User: My target is a post-transcriptional regulator from Bacillales, possibly just one domain of it: MESEGKDQAELDKEFEAMCLSKAEEFRLLGYEYVTAQDIWECVSRNYGKEGTPALHRIVNDIYSLKVTTYMNYVTIAMYKGLK

The starting nanobody is: AVQLQASGGGFVQPGGSLRLSCAASGFTIRLFTMGWFRQAPGKEREFVSYIASLSGSTYYADSVKGRFTISRDNSKNTVYLQMNSLRAEDTATYYCAKILYILYAESGAGADYWGQGTQVTVSS

Structure prediction before any mutation:
């Protein structure tokens, strides 16, 4: 039986769910206002310049995101937003 | 290189409709939040609408809610703004933008790249 592939909309929902889970992890560490969208923005920040990454790369990037990497991203975003 | 090319503007009578297009190159729109803004002469650029990355949740300024619809076609890497029931107050140059920080989307400060504008003129 041929392996079932997932369509892009289903994969996007899975990415969003993974990002929500990561946001919950960071909220438990005291970063109270982190959302799934914030996680995705952080993970995907360089995808446009590097091309669209493969599925396994996206999954790995979400899974392995460290809170210190996220906090650096937030600092840069706040700086750009205040300009 | 990132490019955003807005088109589809024109002259239209009140009550009429227009559909704007924003063709993107150099990045995949599905992965980012994309937005429409507008600027009338002598006014600050104001937020119109965005479509969020991935599954594409949409958000609208109160002034256009119910009349404008943002959408995208990921296969064409293009964002659209369907504008119905147009009013004179909708006259402006319309810009599409790649939004990096959704937290700042409504102010325009969160935008990473801006397209060239397309003129919409609503007049009797």
């Amino acid at each position: 039986m041929e392996s079932e592939g997932k369509d892009q909309a289903e994969l996007d929902k899975e990415f969003e769910a993974m990002c929500l889970s990561k946001a919950e992890e960071f909220r438990l560490l005291g970063y109270e206002y982190v959302t799934a969208q914030d996680i995705w923005e952080c993970v995907s920040r360089n995808y446009g310049k590097e091309g669209t990454p493969a599925l396994h790369r996206i999954v790995n990037d979400i899974y392995s995101l460290k809170v210190t990497t996220y906090m650096n991203y937030v600092t840069i975003a706040m700086y750009k937003g205040l300009k | 290189a990132v490019q955003l090319q807005a088109s589809g503007g024109g002259f239209v009578q009140p009550g009429g409709s227009l559909r704007l297009s924003c063709a993107a190159s150099g990045f995949t729109i599905r992965l980012f939040t994309m937005g429409w803004f507008r600027q009338a002469p002598g006014k600050e650029r104001e937020f119109v609408s965005y479509i969020a990355s991935l599954s594409g949740s949409t958000y609208y300024a109160d002034s256009v809610k119910g009349r404008f619809t943002i959408s995208r076609d990921n296969s064409k890497n293009t964002v659209y703004l369907q504008m119905n029931s147009l009013r004179a107050e909708d006259t402006a140059t319309y810009y599409c933008a790649k939004i990096l920080y959704i937290l700042y989307a409504e102010s325009g400060a969160g935008a990473d790249y801006w397209g060239q504008g397309t003129q919409v003129t609503v007049s009797s």

How does it sit on the target?

Reply: Every structure and binding outcome here is computed, not measured. Numbering runs sequentially along each chain, without an antibody scheme.

The nanobody meets a mostly helical surface. In CDR1, Arg30 pairs with target Asp12, and Leu31 rests on Trp40 and Tyr47. In CDR2, Leu54 lies against target Asp12, Phe15, Glu16 and Trp40. In CDR3, Tyr101 covers target Tyr73, Ala77 and Lys80, while Ile102 meets Gln37 and Glu41. This design is our first reference.

User: Binder Thr28 hydrogen-bonds to target Thr52, and Ile102's backbone to Glu41. Is the Thr28→Pro/Ile102→Ser variant a stronger binder than the reference?

Reply: No, it is predicted to be equivalent. Ser102 adds a side-chain hydrogen bond to target Glu41, while Pro28, lacking a hydroxyl, loses the one to Thr52. The two effects may cancel.

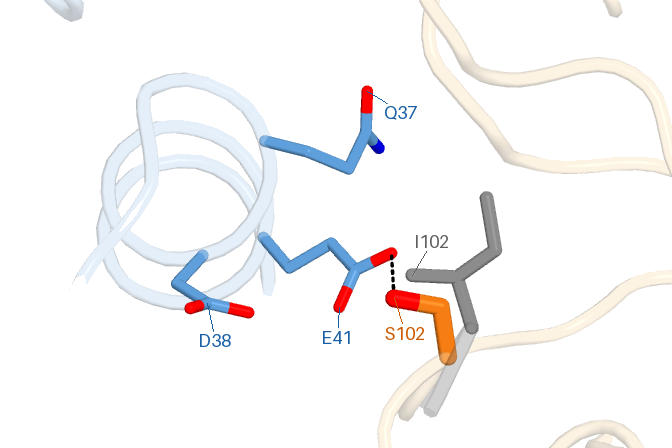
Ile102→Ser beside target Gln37, Asp38 and Glu41, with the old side chain gray, the new one orange and target residues blue. These views use one predicted model apiece and draw its polar contacts as dashes; the discussion ignores those that don't recur across predictions.

User: Leu31 leans on target Trp40 and Tyr47, and Ser53 hydrogen-bonds to Gln37 and Trp40. Quick check on Leu31→Asn/Ser53→Ala: gain, loss, or wash?

Reply: A large predicted loss. No reliable pose emerges. Putting a polar amide against aromatic rings and removing a bonding hydroxyl could both hurt.

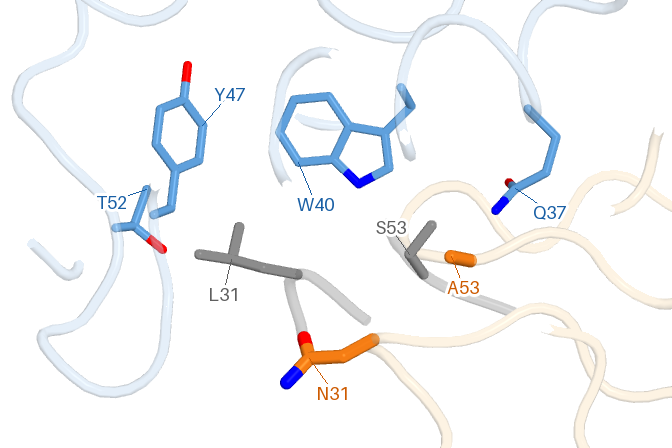
Leu31→Asn/Ser53→Ala with target Gln37, Trp40 and Tyr47.

User: Binder Thr33 grazes target Gln37, and Tyr104 rests on Gly81. How does Thr33→Ser/Tyr104→Pro change binding?

Reply: It erodes predicted binding. Ser33 bonds to target Glu41 and Pro104 meets Met78, but the pose shifts, and hydrogen bonds to target Thr52 and Glu16 disappear. Proline's constrained backbone may contribute by reshaping CDR3.

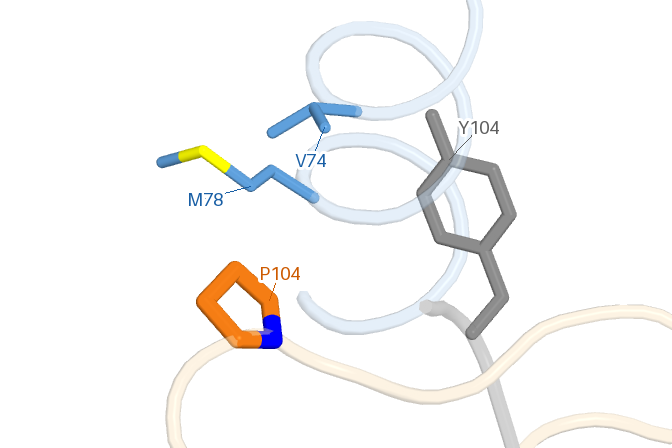
Tyr104→Pro near target Val74 and Met78, with the old binder laid onto the new pose.

User: Phe27 and Phe32 both contact target Gly48, and Phe32 also touches Tyr47. Does Phe27→His/Phe32→Met bind more strongly?

Reply: No, about equally in the model. His27 bonds to target Tyr47's backbone and touches Gly48, Gly51 and Thr52, while Met32 has no lasting contact. Other hydrogen bonds come and go, suggesting an even trade.

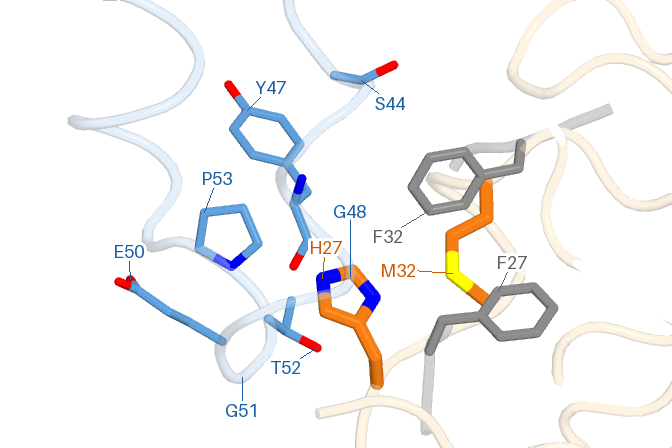
Phe27→His/Phe32→Met with target Tyr47, Gly48, Gly51 and Thr52.

User: In CDR3, Tyr104 touches target Gly81, while Ser107 has no regular partner. Is Tyr104→Gly/Ser107→Thr a gain, loss, or wash?

Reply: A computed loss. Neither new residue holds on to the target, and Ile102's backbone bond to target Glu41 goes. Glycine removes the ring and may loosen the loop.

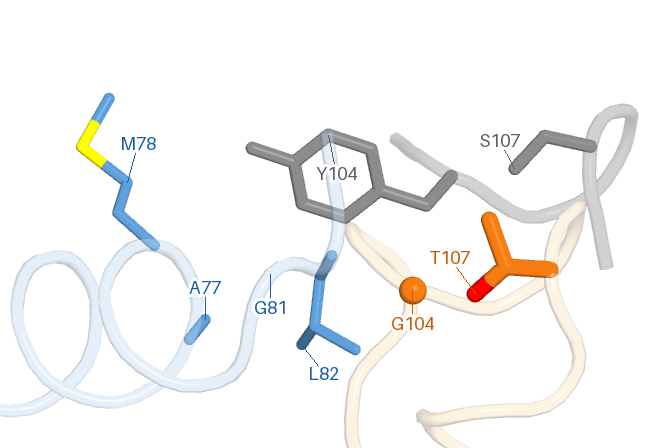
Tyr104→Gly/Ser107→Thr near target Ala77, Met78 and Gly81.

User: Thr28 bonds to target Thr52, and Ile102 lies against Gln37 and Glu41. Briefly, what does Thr28→Ser/Ile102→Tyr do?

Reply: It weakens modelled binding. Tyr102 keeps isoleucine's contacts without adding any, and Ser28 only brushes target Thr52. The lost bond or the ring's bulk could be responsible.

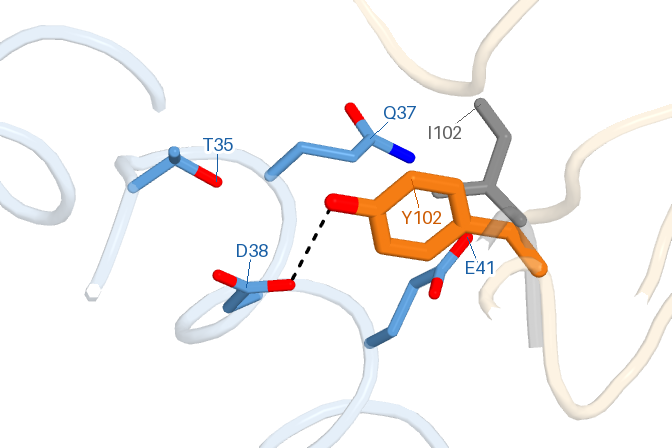
Ile102→Tyr with target Thr35, Gln37, Asp38 and Glu41.

User: Arg30 forms a salt bridge with target Asp12, and Leu54 nestles against Phe15 and Trp40. Is Arg30→Met/Leu54→Val stronger than the reference?

Reply: No, it is predicted to be far weaker. Its placement is uncertain, but methionine cannot form the salt bridge, and the shorter valine may fall short of the aromatic patch.

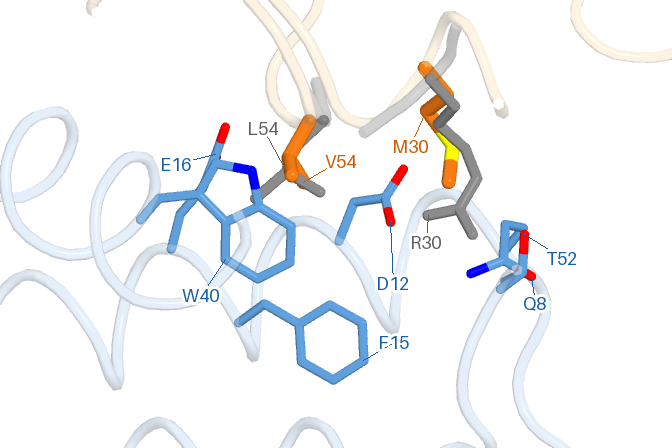
Arg30→Met/Leu54→Val laid onto the earlier design's pose, near target Asp12, Phe15 and Trp40.

User: Leu54 covers that patch, and Ile102 touches target Gln37 and Glu41. Gain, loss, or wash for Leu54→Ile/Ile102→Arg?

Reply: A predicted loss. Arg102 adds salt bridges to target Asp38 and Glu41, and Ile54 keeps leucine's partners, but binder Ser55 loses its hydrogen bonds to Glu16. Branching nearer the backbone may disturb CDR2. Added salt bridges do not guarantee a better design.

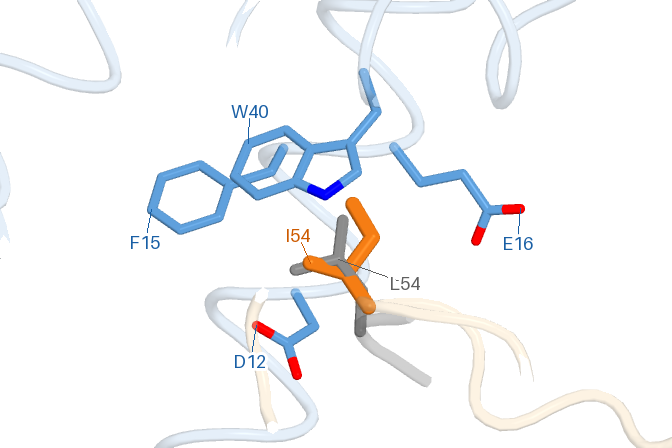
Leu54→Ile against target Asp12, Phe15, Glu16 and Trp40.

User: Phe32 sits on target Tyr47 and Gly48, while Ala109 in CDR3 skims Lys80 and Gly81. Explain how Phe32→Tyr/Ala109→Tyr changes binding.

Reply: It is expected to erode binding. There is no dependable pose, so contacts cannot say why. The added hydroxyl or the new ring might crowd the interface.

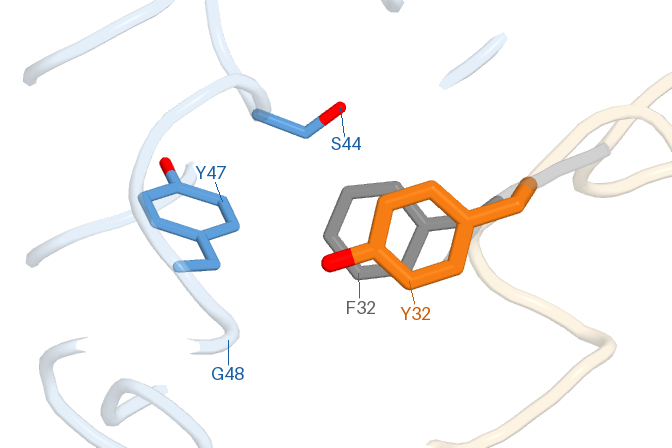
Phe32→Tyr with target Ser44, Tyr47 and Gly48.

User: Ile102 meets target Gln37 and Glu41, while nearby Ala105 has no stable contact. Is Ile102→Ser/Ala105→Pro a stronger binder?

Reply: No, equivalent by prediction. Ser102 hydrogen-bonds to both target residues, Pro105 stays unengaged, and binder Ser53 loses its bond to Gln37. Serine's polar contacts may just repay the lost packing.

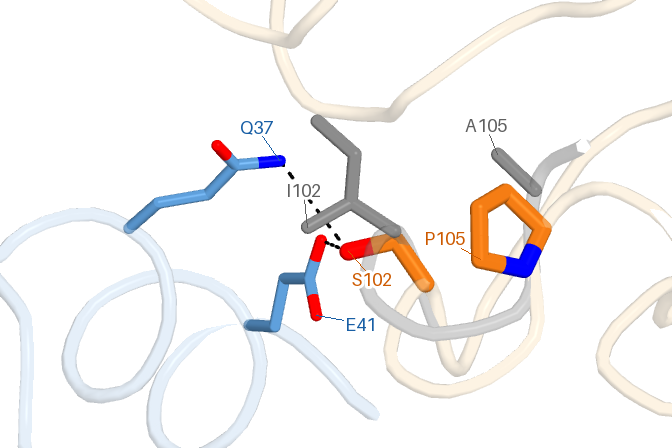
Ile102→Ser/Ala105→Pro with target Gln37 and Glu41.

User: Leu31 contacts target Trp40 and Tyr47, and Tyr101 spans Tyr73, Ala77 and Lys80. Quick check on Leu31→Ile/Tyr101→Leu: gain, loss, or wash?

Reply: A large computed loss, with no trustworthy pose. Both replacements are hydrophobic, so shape probably matters at one or both sites.

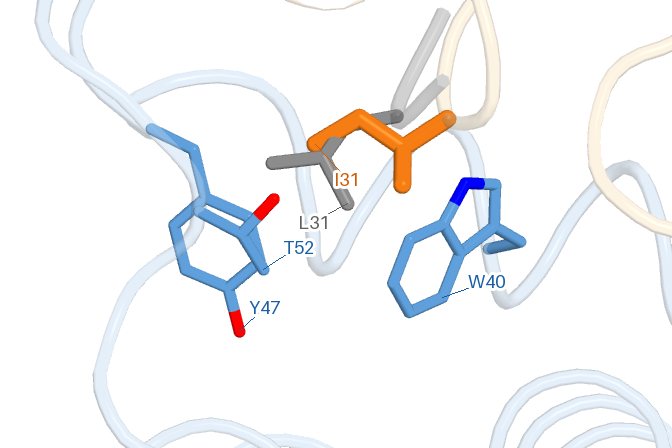
Leu31→Ile near target Trp40, Tyr47 and Thr52.

User: Arg30 touches target Gln8 and pairs with Asp12, and Ile102 rests on Gln37 and Glu41. What does Arg30→Ser/Ile102→Thr do to binding?

Reply: It greatly boosts predicted binding, and this variant becomes the reference. Ser30 hydrogen-bonds to target Asp12. Thr102 bonds to target Gln37 and Glu41 and keeps the backbone bond. Binder Thr28 and Asn74 now reach target Gln8, and Leu31 reaches Phe15, although Ser55 lets go of Glu16.

The small serine may let CDR1 settle closer, while threonine combines isoleucine's branching with a hydroxyl suited to polar partners. Neither substitution can take the credit alone.

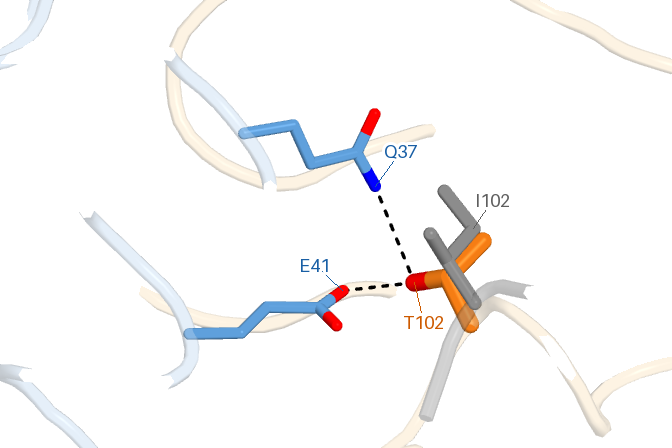
Ile102→Thr with target Gln37 and Glu41.

User: Ser30 now bonds to target Asp12, and Ser53 only brushes Gln37 and Trp40. Is Ser30→Asn/Ser53→Leu stronger than this new reference?

Reply: No, far weaker in the prediction. The binder cannot be placed with confidence. Both side chains grow, so space may be tight at either site.

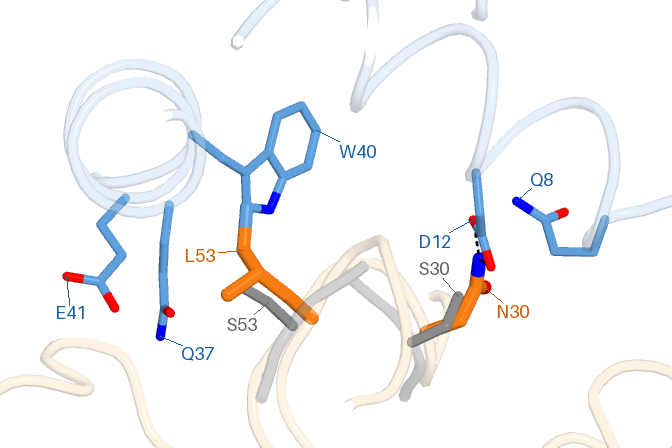
Ser30→Asn/Ser53→Leu near target Asp12, Gln37 and Trp40.

User: Gly26 in CDR1 grazes target Gly51, and Leu103 in CDR3 has no consistent partner. Gain, loss, or wash for Gly26→Leu/Leu103→Arg?

Reply: A predicted gain, so both substitutions join the reference. Arg103 forms a salt bridge with target Asp38 and hydrogen-bonds to the backbone of target Tyr33. Leu26 still hardly meets Gly51, and binder Asn74 leaves target Gln8. The contacts point to the long, positive arginine reaching an available acidic group, though its effect is not isolated.

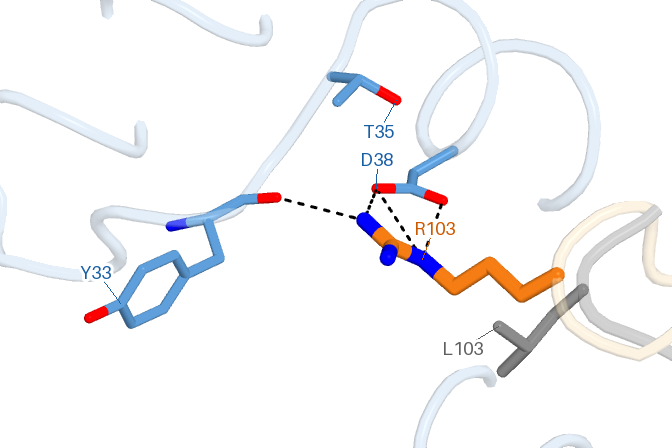
Leu103→Arg with target Tyr33, Thr35 and Asp38.

User: In this reference, binder Ser30 and Thr33 hydrogen-bond to target Asp12 and Gln37, respectively. How does Ser30→Arg/Thr33→Ser change binding?

Reply: It reduces computed binding. Arg30 restores the salt bridge and Ser33 keeps the Gln37 bond, but binder Thr28 loses its contact with target Gln8 and its backbone bond to Thr52, and Leu31 leaves Phe15. This fits the idea that arginine holds CDR1 away, though Ser33 may contribute.

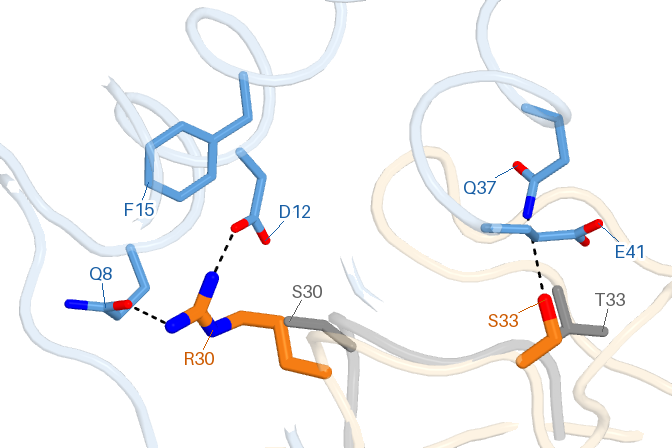
Ser30→Arg/Thr33→Ser with target Gln8, Asp12, Phe15 and Gln37.

User: Binder Ala52 in CDR2 lightly touches target Gln37, and Ala111 in CDR3 has no firm contact. Is Ala52→Arg/Ala111→Ile a stronger binder?

Reply: No, it is modelled as weaker. Arg52 presses on target Gln37, and Ile111 meets Gly81 and bonds backbone to backbone with Lys80. However, Ser30 loses its bond to target Asp12, and Thr28 loses its Gln8 contact and backbone bond to Thr52. Those CDR1 losses may outweigh the additions.

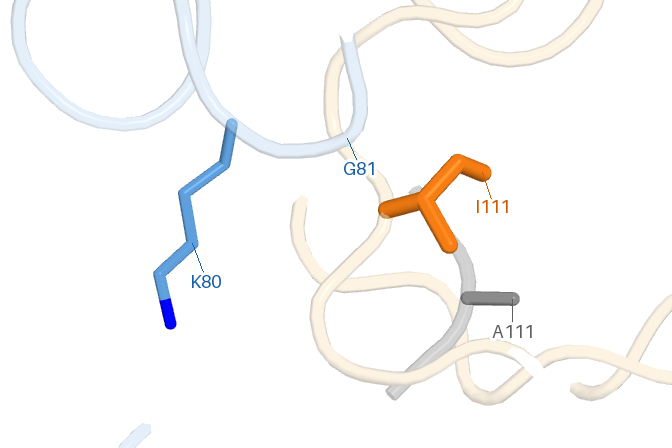
Ala111→Ile beside target Lys80 and Gly81.

User: Which design comes out best overall?

Reply: The one carrying Gly26→Leu/Arg30→Ser/Ile102→Thr/Leu103→Arg. It is predicted to bind far better than the start, with a confidently modelled interface. Its sequence is: AVQLQASGGGFVQPGGSLRLSCAASLFTISLFTMGWFRQAPGKEREFVSYIASLSGSTYYADSVKGRFTISRDNSKNTVYLQMNSLRAEDTATYYCAKILYTRYAESGAGADYWGQGTQVTVSS

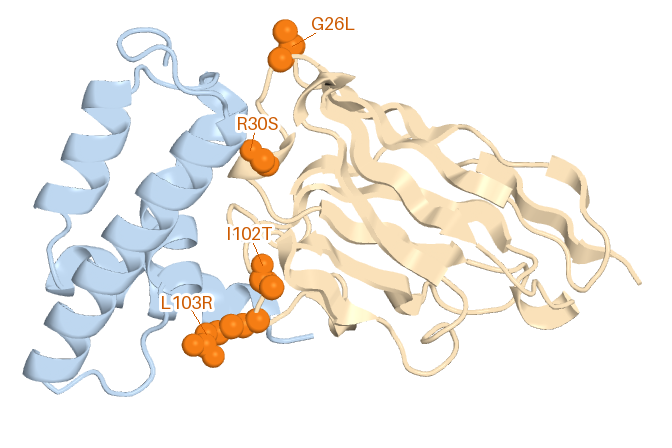
The whole final complex, with the target pale blue, the binder pale orange and side chains that differ from the start as orange spheres.

User: What does this target want from a binder?

Reply: The predictions favor well-fitted hydrophobic contacts: binder Leu31 and Leu54 on target Phe15 and Trp40, Phe32 on Tyr47 and Gly48, and Tyr101 and Tyr104 along the target helix from Tyr73 to Gly81.

Around these, they favor small hydroxyl-bearing side chains: binder Thr28 for target Thr52, Ser30 for Asp12, Thr33 and Ser53 for Gln37, and Thr102 for Glu41. A long, positive side chain at binder position 103 suits target Asp38.

They disfavor variants that add bulk at binder positions 30, 53 or 102, reshape the leucines at 31 and 54, remove the rings at 101 and 104, or gain contacts at the expense of CDR1's hold near target Gln8 and Asp12. Because the substitutions come in pairs, each preference at a single position remains an inference.